Student: The target is a VirK/YbjX family protein from Paraburkholderia.

Target sequence: MTFSSTYALLRKAVFATSPQSPFRRVRILMYSGIYPRAAWLWFQALSRQSLLTDLAVHNRRFVEKPFHRFGQADMSARSRAALICGHYAAMEQMLGDALTARIYLLGESVSLSSTLQYDIVLREPARCWREGLLTVAWMDRQTGVDLAWATVSIEYSAETRSCVLLIGGLQGPAGIDRERVRDATKACHGLRPKAAVMEALCELRRLLNIPMLAAVAKSSHVSHARDKGFHADYDAFWREMGGVESGARFILPRILPHREIGQVPSNKRAAFRRKHALIAEMLAQIQASLGPELSGMEQVKETGLYSQHSEHASTCRLHDGHQPCRQEPLAPGFYGDSAT

Starting minibinder: KKSAKEDILEMIVEALEAMSSSLASSSSSDSGYEDVLEAFKEAKRLARKIVEKYENNSDMDEDDLIELIIDTIIATPDSPELRKLLDFFDIDD

The predicted pose of the binder on its target:
């Protein structure tokens, strides 16, 4: 809690395992003085969570991550540290150690779906790294070019038993690669790359049993103040996806809005059916790709974790401190029913 | 009421003072301690100048300003006092 205690922790537990240049060491120490509570939380996590230790060894900048602009524009350093700790804990709990290590330690692009010429992939963010901790991209398989990508974090708190799949940003390519977006849309029977990423995110939310999917509004985007060219209609996309504005965020529905077949002109119904068949195939492949990891999570949840919690958990079967608790539905048509 | 940028200055000054207090409790050398105190005095002066320079810059948020101040303090090559700050934090030990 004091600066002396934080400095001792940093020196003995963090600098000993994650070597830093002399300038970076002083920089980290100054940030620790400015954000003492965030530093205490963060350096304890770096010393105690083996994945965070490995990430700090792997990437020297990781030690500073909560002290810099990240996630959402109005987040404190303490909230950013909690977001980072919660995200990596949730990744390991929900998707398992092996897949998490492939993404963050081995630097792999993990394909969840391959439909037509395009993949849904998971990877560690390279572009838009201030927006979140996991990239979900619709990638052209032959060129490796992302035609749309979302950068997300799993905002998890065991203390409050809250979990949100948080979209920090959703981007598309610039320049000549915009033509590829148009070509992909045509080849996918009208499915836009950004809409494909959104379908994948809704399916990830469902498969991981995360209660809520939310997107950071334009006004709270980490780049809003710096990017004068930030599109005025950015939030219009979230409304198109059925999002409802709530403070700094849009809360997204469980199922993205689609026209009914009867609302589609008869001469366009064949393309409409092909688009929805493509979406269904993509979602089935995502579920199949994650199935082994999800079965392991479900088995652990059902057999062991209740006995370790004991106290208030008489009806909740999900609990250690890192798993999201399934909640009663808050409102019809939003969250709380995975069977439909 | 103080501006958001003066709140940042107070935060940085308080952090530098907390670091200085930790030095006072652990230092065994009087001349080394005085050199470190001069380094912190110079760091405070530089932080104030930067806050004043960017007082009206609406494109620079709190995190950007704090980062600029820290990087400037660390990288200022003309201040022997600030170079001693690097030595004090026992970084090589």
């Amino acid at each position: 809690m004091t600066f002396s205690s934080t400095y001792a922790l940093l020196r003995k537990a963090v600098f000993a395992t994650s070597p830093q240049s002399p300038f970076r060491r002083v920089r980290i120490l100054m940030y620790s003085g400015i954000y003492p509570r965030a530093a205490w939380l963060w350096f304890q996590a770096l010393s105690r969570q083996s994945l965070l230790t490995d990430l700090a060894v792997h990437n020297r900048r990781f030690v500073e991550k909560p002290f810099h602009r990240f996630g959402q524009a109005d987040m404190s350093a303490r909230s950013r540290a909690a977001l980072i700790c919660g995200h990596y804990a949730a990744m390991e709990q929900m998707l398992g150690d092996a897949l998490t290590a492939r993404i963050y330690l081995l630097g792999e692009s993990v394909s969840l779906s391959s439909t037509l010429q395009y993949d849904i992939v998971l990877r560690e963010p390279a572009r838009c790294w201030r927006e979140g901790l996991l990239t979900v991209a619709w990638m052209d398989r032959q060129t490796g070019v992302d035609l749309a990508w979302a950068t997300v974090s799993i905002e998890y708190s065991a203390e409050t038993r809250s979990c949100v799949l948080l979209i920090g940003g959703l981007q598309g390519p610039a320049g000549i690669d915009r033509e590829r977006v148009r070509d992909a849309t045509k080849a996918c029977h009208g499915l836009r790359p950004k809409a494909a990423v959104m379908e994948a995110l809704c399916e990830l939310r469902r498969l991981l049993n995360i209660p809520m999917l939310a997107a950071v509004a334009k006004s709270s985007h980490v780049s809003h103040a710096r990017d004068k060219g930030f599109h005025a209609d950015y939030d219009a996309f979230w409304r198109e996806m059925g999002g409802v504005e709530s403070g700094a965020r849009f809360i997204l529905p469980r199922i993205l809005p689609h026209r009914e077949i009867g609302q589609v002109p008869s001469n366009k119904r064949a393309a409409f059916r092909r688009k929805h068949a493509l979406i269904a195939e993509m979602l089935a492949q995502i579920q199949a790709s994650l199935g082994p990891e999800l079965s392991g999570m479900e088995q652990v949840k059902e057999t062991g974790l209740y006995s370790q919690h004991s106290e208030h958990a008489s009806t909740c079967r999900l609990h250690d401190g890192h798993q999201p608790c399934r909640q009663e539905p808050l409102a019809p048509g939003f969250y709380g029913d995975s069977a439909t | 009421k103080k501006s958001a940028k003066e709140d940042i200055l107070e935060m940085i000054v308080e952090a530098l003072e907390a670091m200085s207090s930790s030095l006072a409790s652990s230092s065994s050398s009087d001349s080394g301690y005085e050199d470190v105190l001069e380094a912190f005095k110079e760091a405070k002066r530089l932080a104030r100048k930067i806050v004043e320079k960017y007082e009206n810059n609406s494109d620079m948020d709190e995190d950007d300003l704090i980062e600029l101040i820290i990087d400037t303090i660390i990288a200022t090559p003309d201040s022997p006092e600030l170079r001693k700050l690097l030595d004090f934090f026992d970084i090589d030990d």

All structures and outcomes here are computed predictions, not measurements.

The first trial is I73P+L86F. Binder I73 rests against target M30, and L86 against target F23 and V26. What happens?

Tutor: The variant is predicted to bind worse, and it cannot be placed reliably on the target. Proline probably disrupts helix 3, while phenylalanine may crowd the contact made by helix 4. Either could be responsible.

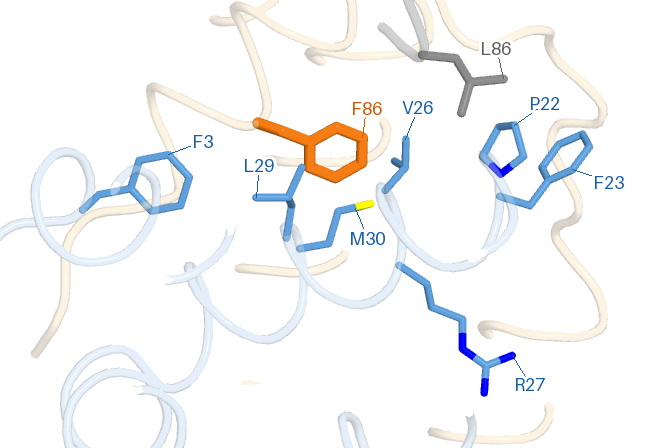
L86F overlaid on the earlier pose near target F23 and V26, with the old side chain gray, the new one orange and target residues blue. Throughout, dashed lines are the polar contacts of just the one model drawn; the discussion ignores those that don't recur across predictions.

Student: What about E6L, at a helix 1 position with no consistent contact with the target?

Tutor: Predicted binding is unchanged. Leucine also stays clear of the target, so its greasy surface presumably has nothing there to cover. The starting sequence remains the working design.

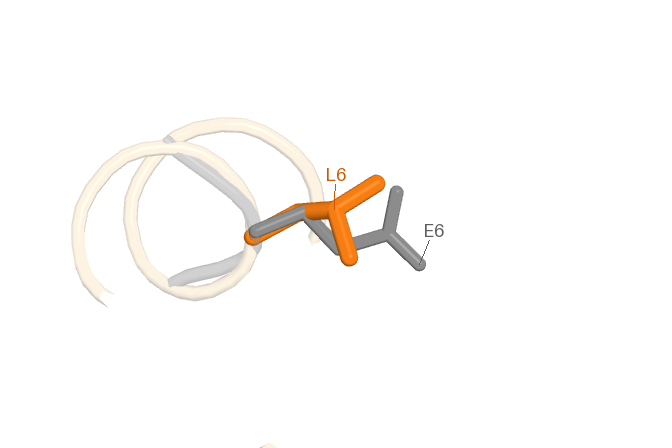
E6L, with no target residue near enough to show.

Student: Next is D61E+D63S. Binder loop residue D61 grazes target R69. D63, in helix 3, lies against R69, hydrogen-bonds to target Y35 and forms a salt bridge with target R80.

Tutor: The pair is predicted to be neutral and is not kept. E61 brushes target R69, A73, V222 and A225, while S63 only skims Y35 and R69. The salt bridge seems dispensable here, perhaps because water competes for such pairings, though E61 could be compensating.

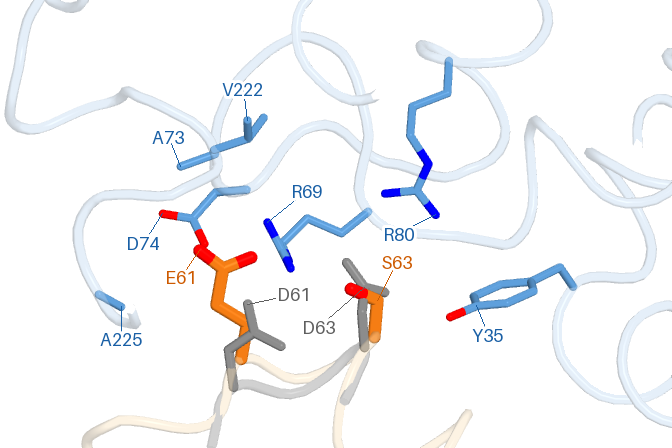
D61E and D63S, with target Y35, R69, R80 and A225.

Student: And F89L? That helix 4 ring sits against target Y7 and L29.

Tutor: It scores level with the working design, which stays. Leucine keeps L29 and trades Y7 for target V26. Nearby, binder D90 gains a salt bridge with target R25, and binder I91 meets target R11. A smaller hydrophobic side chain apparently serves as well as the ring.

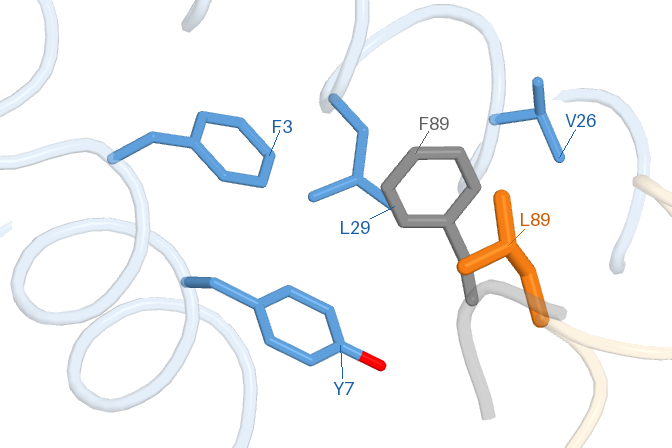
F89L among target Y7, V26 and L29.

Student: E67R+F89K changes that ring too, along with helix 3 residue E67, which lightly contacts target Y31 and H68.

Tutor: This is expected to reduce affinity, and no dependable binding arrangement emerges. Lysine brings a charge to a spot where phenylalanine and leucine both fit, and arginine adds positive charge near target R69. Both are plausible costs, but the trial cannot separate them.

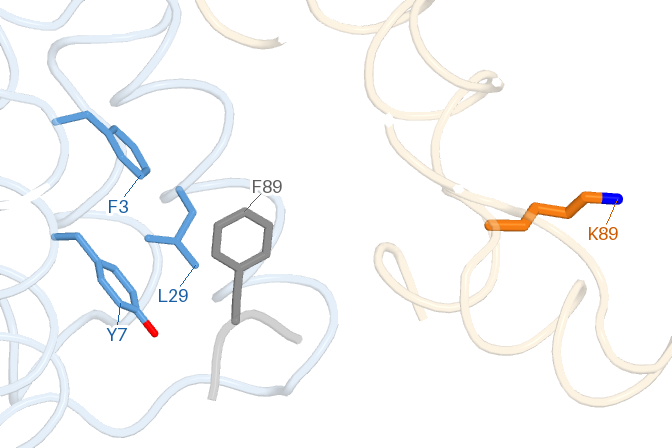
F89K overlaid on the earlier pose, beside target F3, Y7 and L29.

Student: How does I12Q+D93S fare? Binder I12, in helix 1, contacts target I34, and the terminal D93 pairs with target R11.

Tutor: It scores below the working design, with its position on the target uncertain. Glutamine is a polar partner for a hydrophobic residue, and serine lacks the side-chain charge that suits arginine. Either loss might matter.

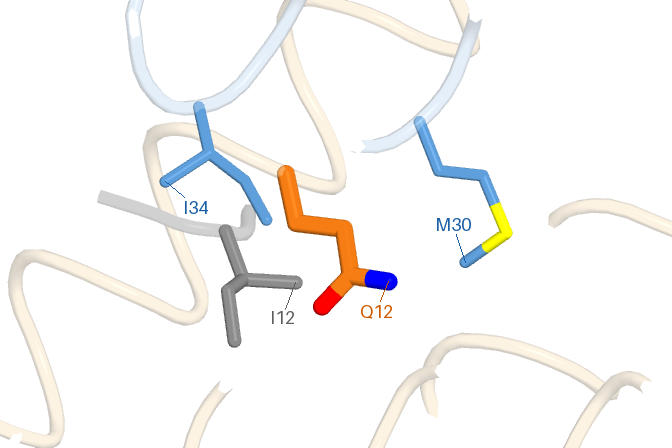
I12Q near target M30 and I34.

Student: Then comes I91M, in the binder's tail, where isoleucine has no lasting hold on the target.

Tutor: Predicted binding is improved, and this becomes the working design. Methionine makes no persistent contact in this model either, so the contacts do not explain the gain.

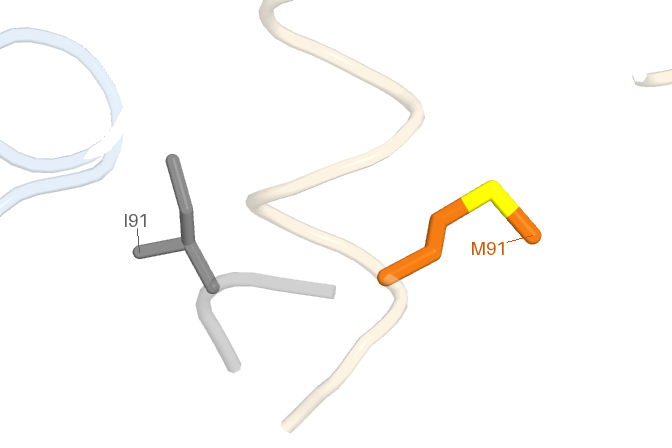
I91M, with the old binder overlaid on the new pose and no target residue near enough to show.

Student: What of I66P+L86I? In helix 3, I66 now just skims target Y31, I34 and Y35, while binder L86 lies against target F23 and V26.

Tutor: The pair is predicted to be deleterious, and the complex cannot be modelled with confidence. Proline lacks the backbone hydrogen a helix needs, and isoleucine suits helices less well than leucine. As in the first trial, a proline accompanies the L86 edit, so neither result shows that leucine is required.

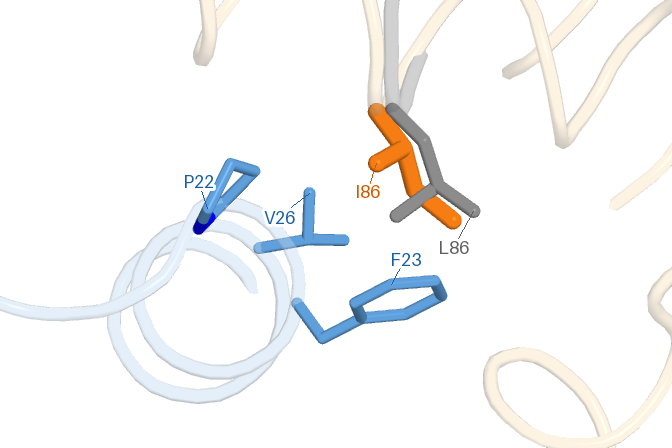
L86I beside target P22, F23 and V26.

Student: Next is M11Y+D92Y. Binder M11, in helix 1, touches target I34. In the tail, D92 hydrogen-bonds to target Y7 and forms a salt bridge with target R11.

Tutor: This variant is predicted to bind worse. Y11 loses hold of I34, and Y92 settles against target P22 instead of the polar partners. Binder D63 gains a hydrogen bond to target Y35 but leaves R69, and binder F89 loses a backbone hydrogen bond to target R25. The two rings probably give up more than they add, though their separate effects are unknown.

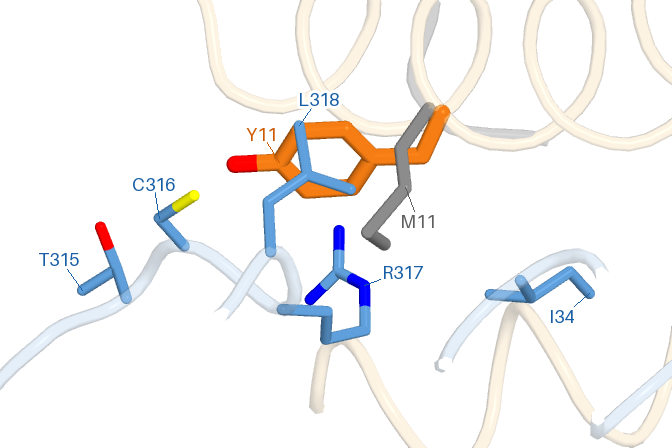
M11Y with target I34 and the stretch from T315 to L318.

Student: And I70V+P77M? Binder I70, in helix 3, nestles among target R27, M30, Y31 and I34. Loop residue P77 makes no regular contact.

Tutor: It scores far above the working design and replaces it. V70 keeps R27, M30 and Y31 but releases I34, and M77 stays off the target. Binder M11 now reaches target Y35, D61 meets target R69, and E67 hydrogen-bonds to target H68. Binder S22, L23 and L86 lose target F3, Y7 and F23, respectively. A smaller side chain or a more flexible loop may let the binder settle differently, but neither edit can be credited alone.

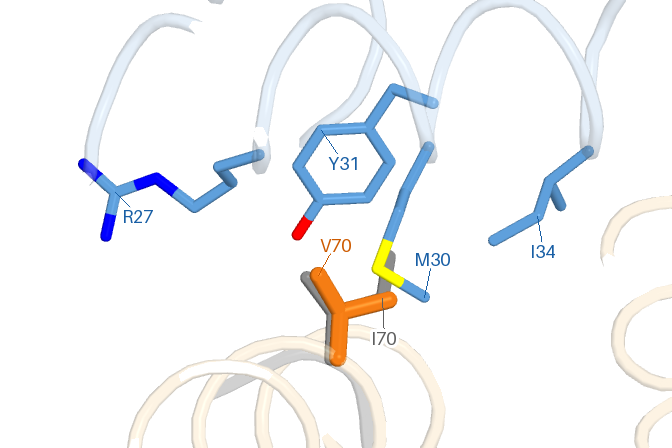
I70V among target R27, M30, Y31 and I34.

Student: What does M11R+S22M do? Binder M11 now lies against target I34 and Y35, while S22, also in helix 1, has no stable partner.

Tutor: The predicted effect is neutral, so neither edit is carried forward. The arginine keeps both contacts and hydrogen-bonds to the backbone of I34, and M22 reaches target F3 and S4. Binder D63 and I66 engage target Y35, and the backbone of binder F89 bonds to target Y7. Burying more polar groups may offset what these contacts offer.

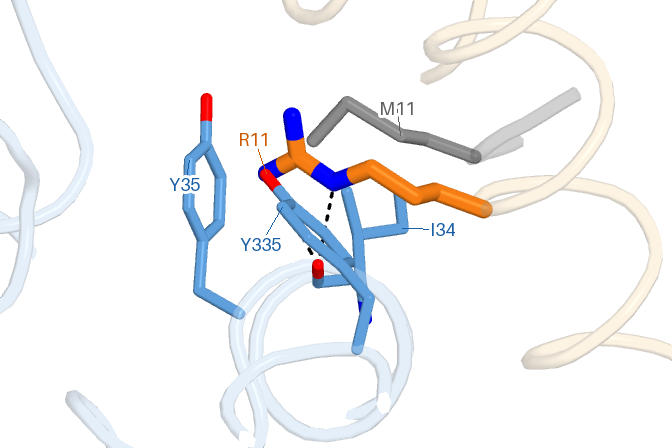
M11R with target I34, Y35 and Y335.

Student: How about D92G? In the working design, that aspartate only brushes target R25.

Tutor: Predicted binding is unchanged, and the edit is dropped. Glycine forms a backbone hydrogen bond with R25, which needs no side chain. In this arrangement the aspartate seems to contribute little.

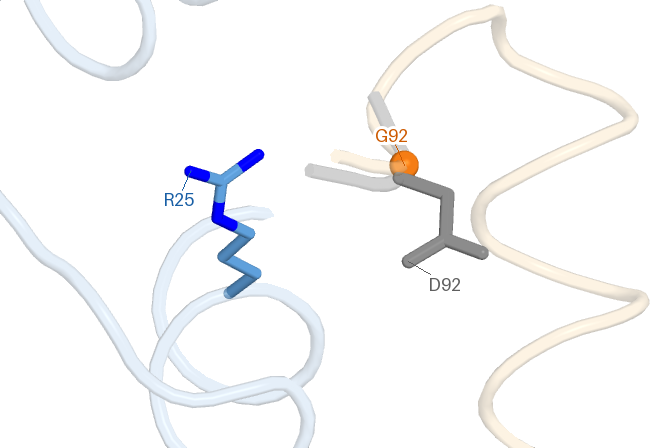
D92G beside target R25.

Student: Now E67N. The binder's glutamate leans on target H68 and hydrogen-bonds to it.

Tutor: It is expected to reduce affinity sharply. Yet asparagine keeps both interactions with H68 and adds hydrogen bonds to target Y31 and the backbone of target F67, while binder I66 meets target Y35. The contacts alone do not explain the drop. Losing a negative charge near target R69 and R130 is a plausible cause, which would also fit the earlier result with E67R+F89K.

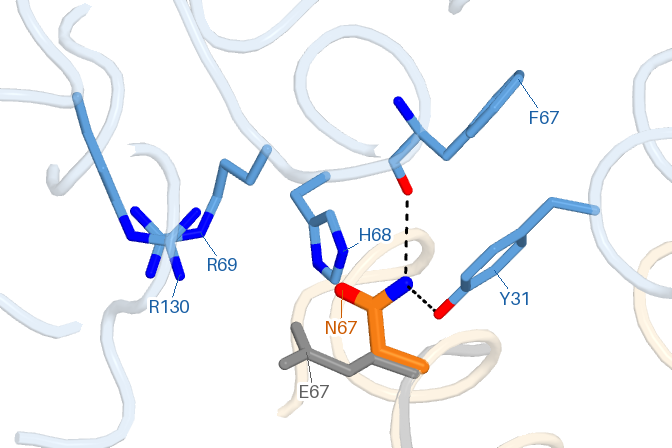
E67N with target Y31, F67, H68, R69 and R130.

Student: What about M11R alone, replacing the methionine that touches target I34 and Y35?

Tutor: It scores about the same as the working design and is not adopted. Arginine lies along Y35 and hydrogen-bonds to the I34 backbone, while binder D63 and I66 again engage Y35. Its long, flexible chain can probably stand in for methionine.

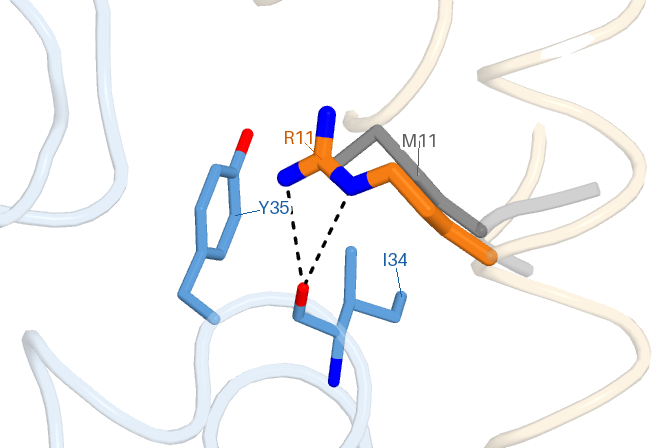
M11R beside target I34 and Y35.

Student: And S22M alone, where the binder's serine has no firm contact?

Tutor: It is predicted to be neutral, leaving the working design in place. Methionine reaches target F3, but that contact may be too peripheral to matter. With both single edits neutral, their combined result is unlikely to hide a gain cancelled by a loss.

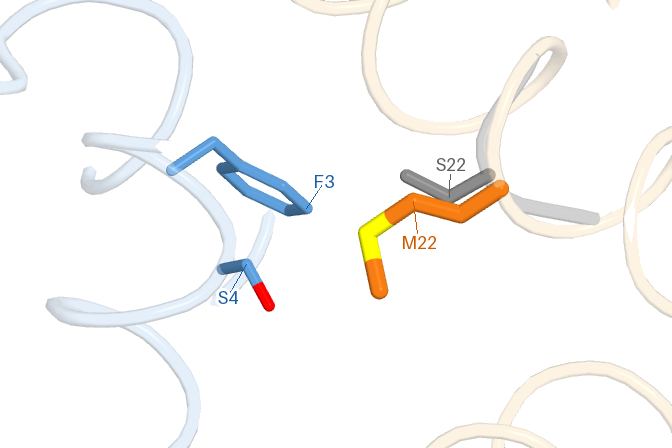
S22M near target F3 and S4.

Student: Which design is best overall?

Tutor: The one carrying I70V+P77M+I91M, which is predicted to bind far better than the start and has a confidently modelled interface.

Final sequence: KKSAKEDILEMIVEALEAMSSSLASSSSSDSGYEDVLEAFKEAKRLARKIVEKYENNSDMDEDDLIELIVDTIIATMDSPELRKLLDFFDMDD

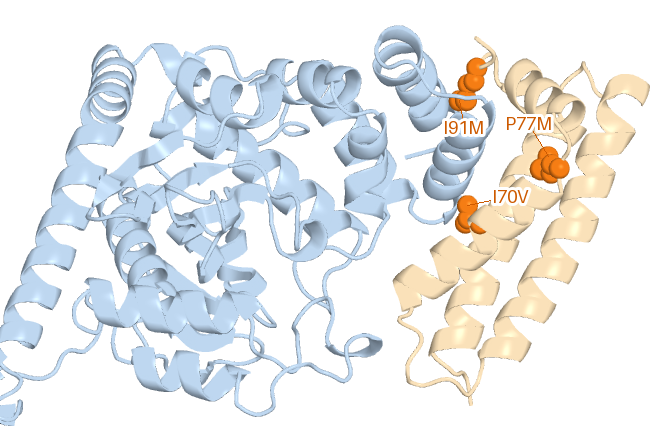
The final complex, with the target pale blue, the binder pale orange and side chains that differ from the start as orange spheres.

Student: So what does this target want from a binder?

Tutor: The predictions favor hydrophobic side chains along the target's helical surface from F23 to I34. Binder V70, I73 and I74 cover the area around target M30, while M11, I12 and A15 gather at target I34. Binder L82, L85, L86 and F89 cover target V26 and L29. In the final model, binder M91 also reaches target L10, F15 and L29. Position 89 accepts leucine, and position 11 accepts arginine.

Around that patch, the models favor acids facing the target's basic residues: binder D71 with R27, D63 with R80, D64 with R69, D59 with K228 and D90 with R11. Not all seem essential, since D63 can be replaced alongside D61E. The clearest preference is for glutamate over asparagine at binder position 67, beside target H68.

The predictions argue against losing that glutamate and, from paired edits only, against prolines in helix 3, polar or charged residues at positions 12 and 89, and tyrosines at 11 and 92 together. Extra contacts alone are no assurance of better predicted binding.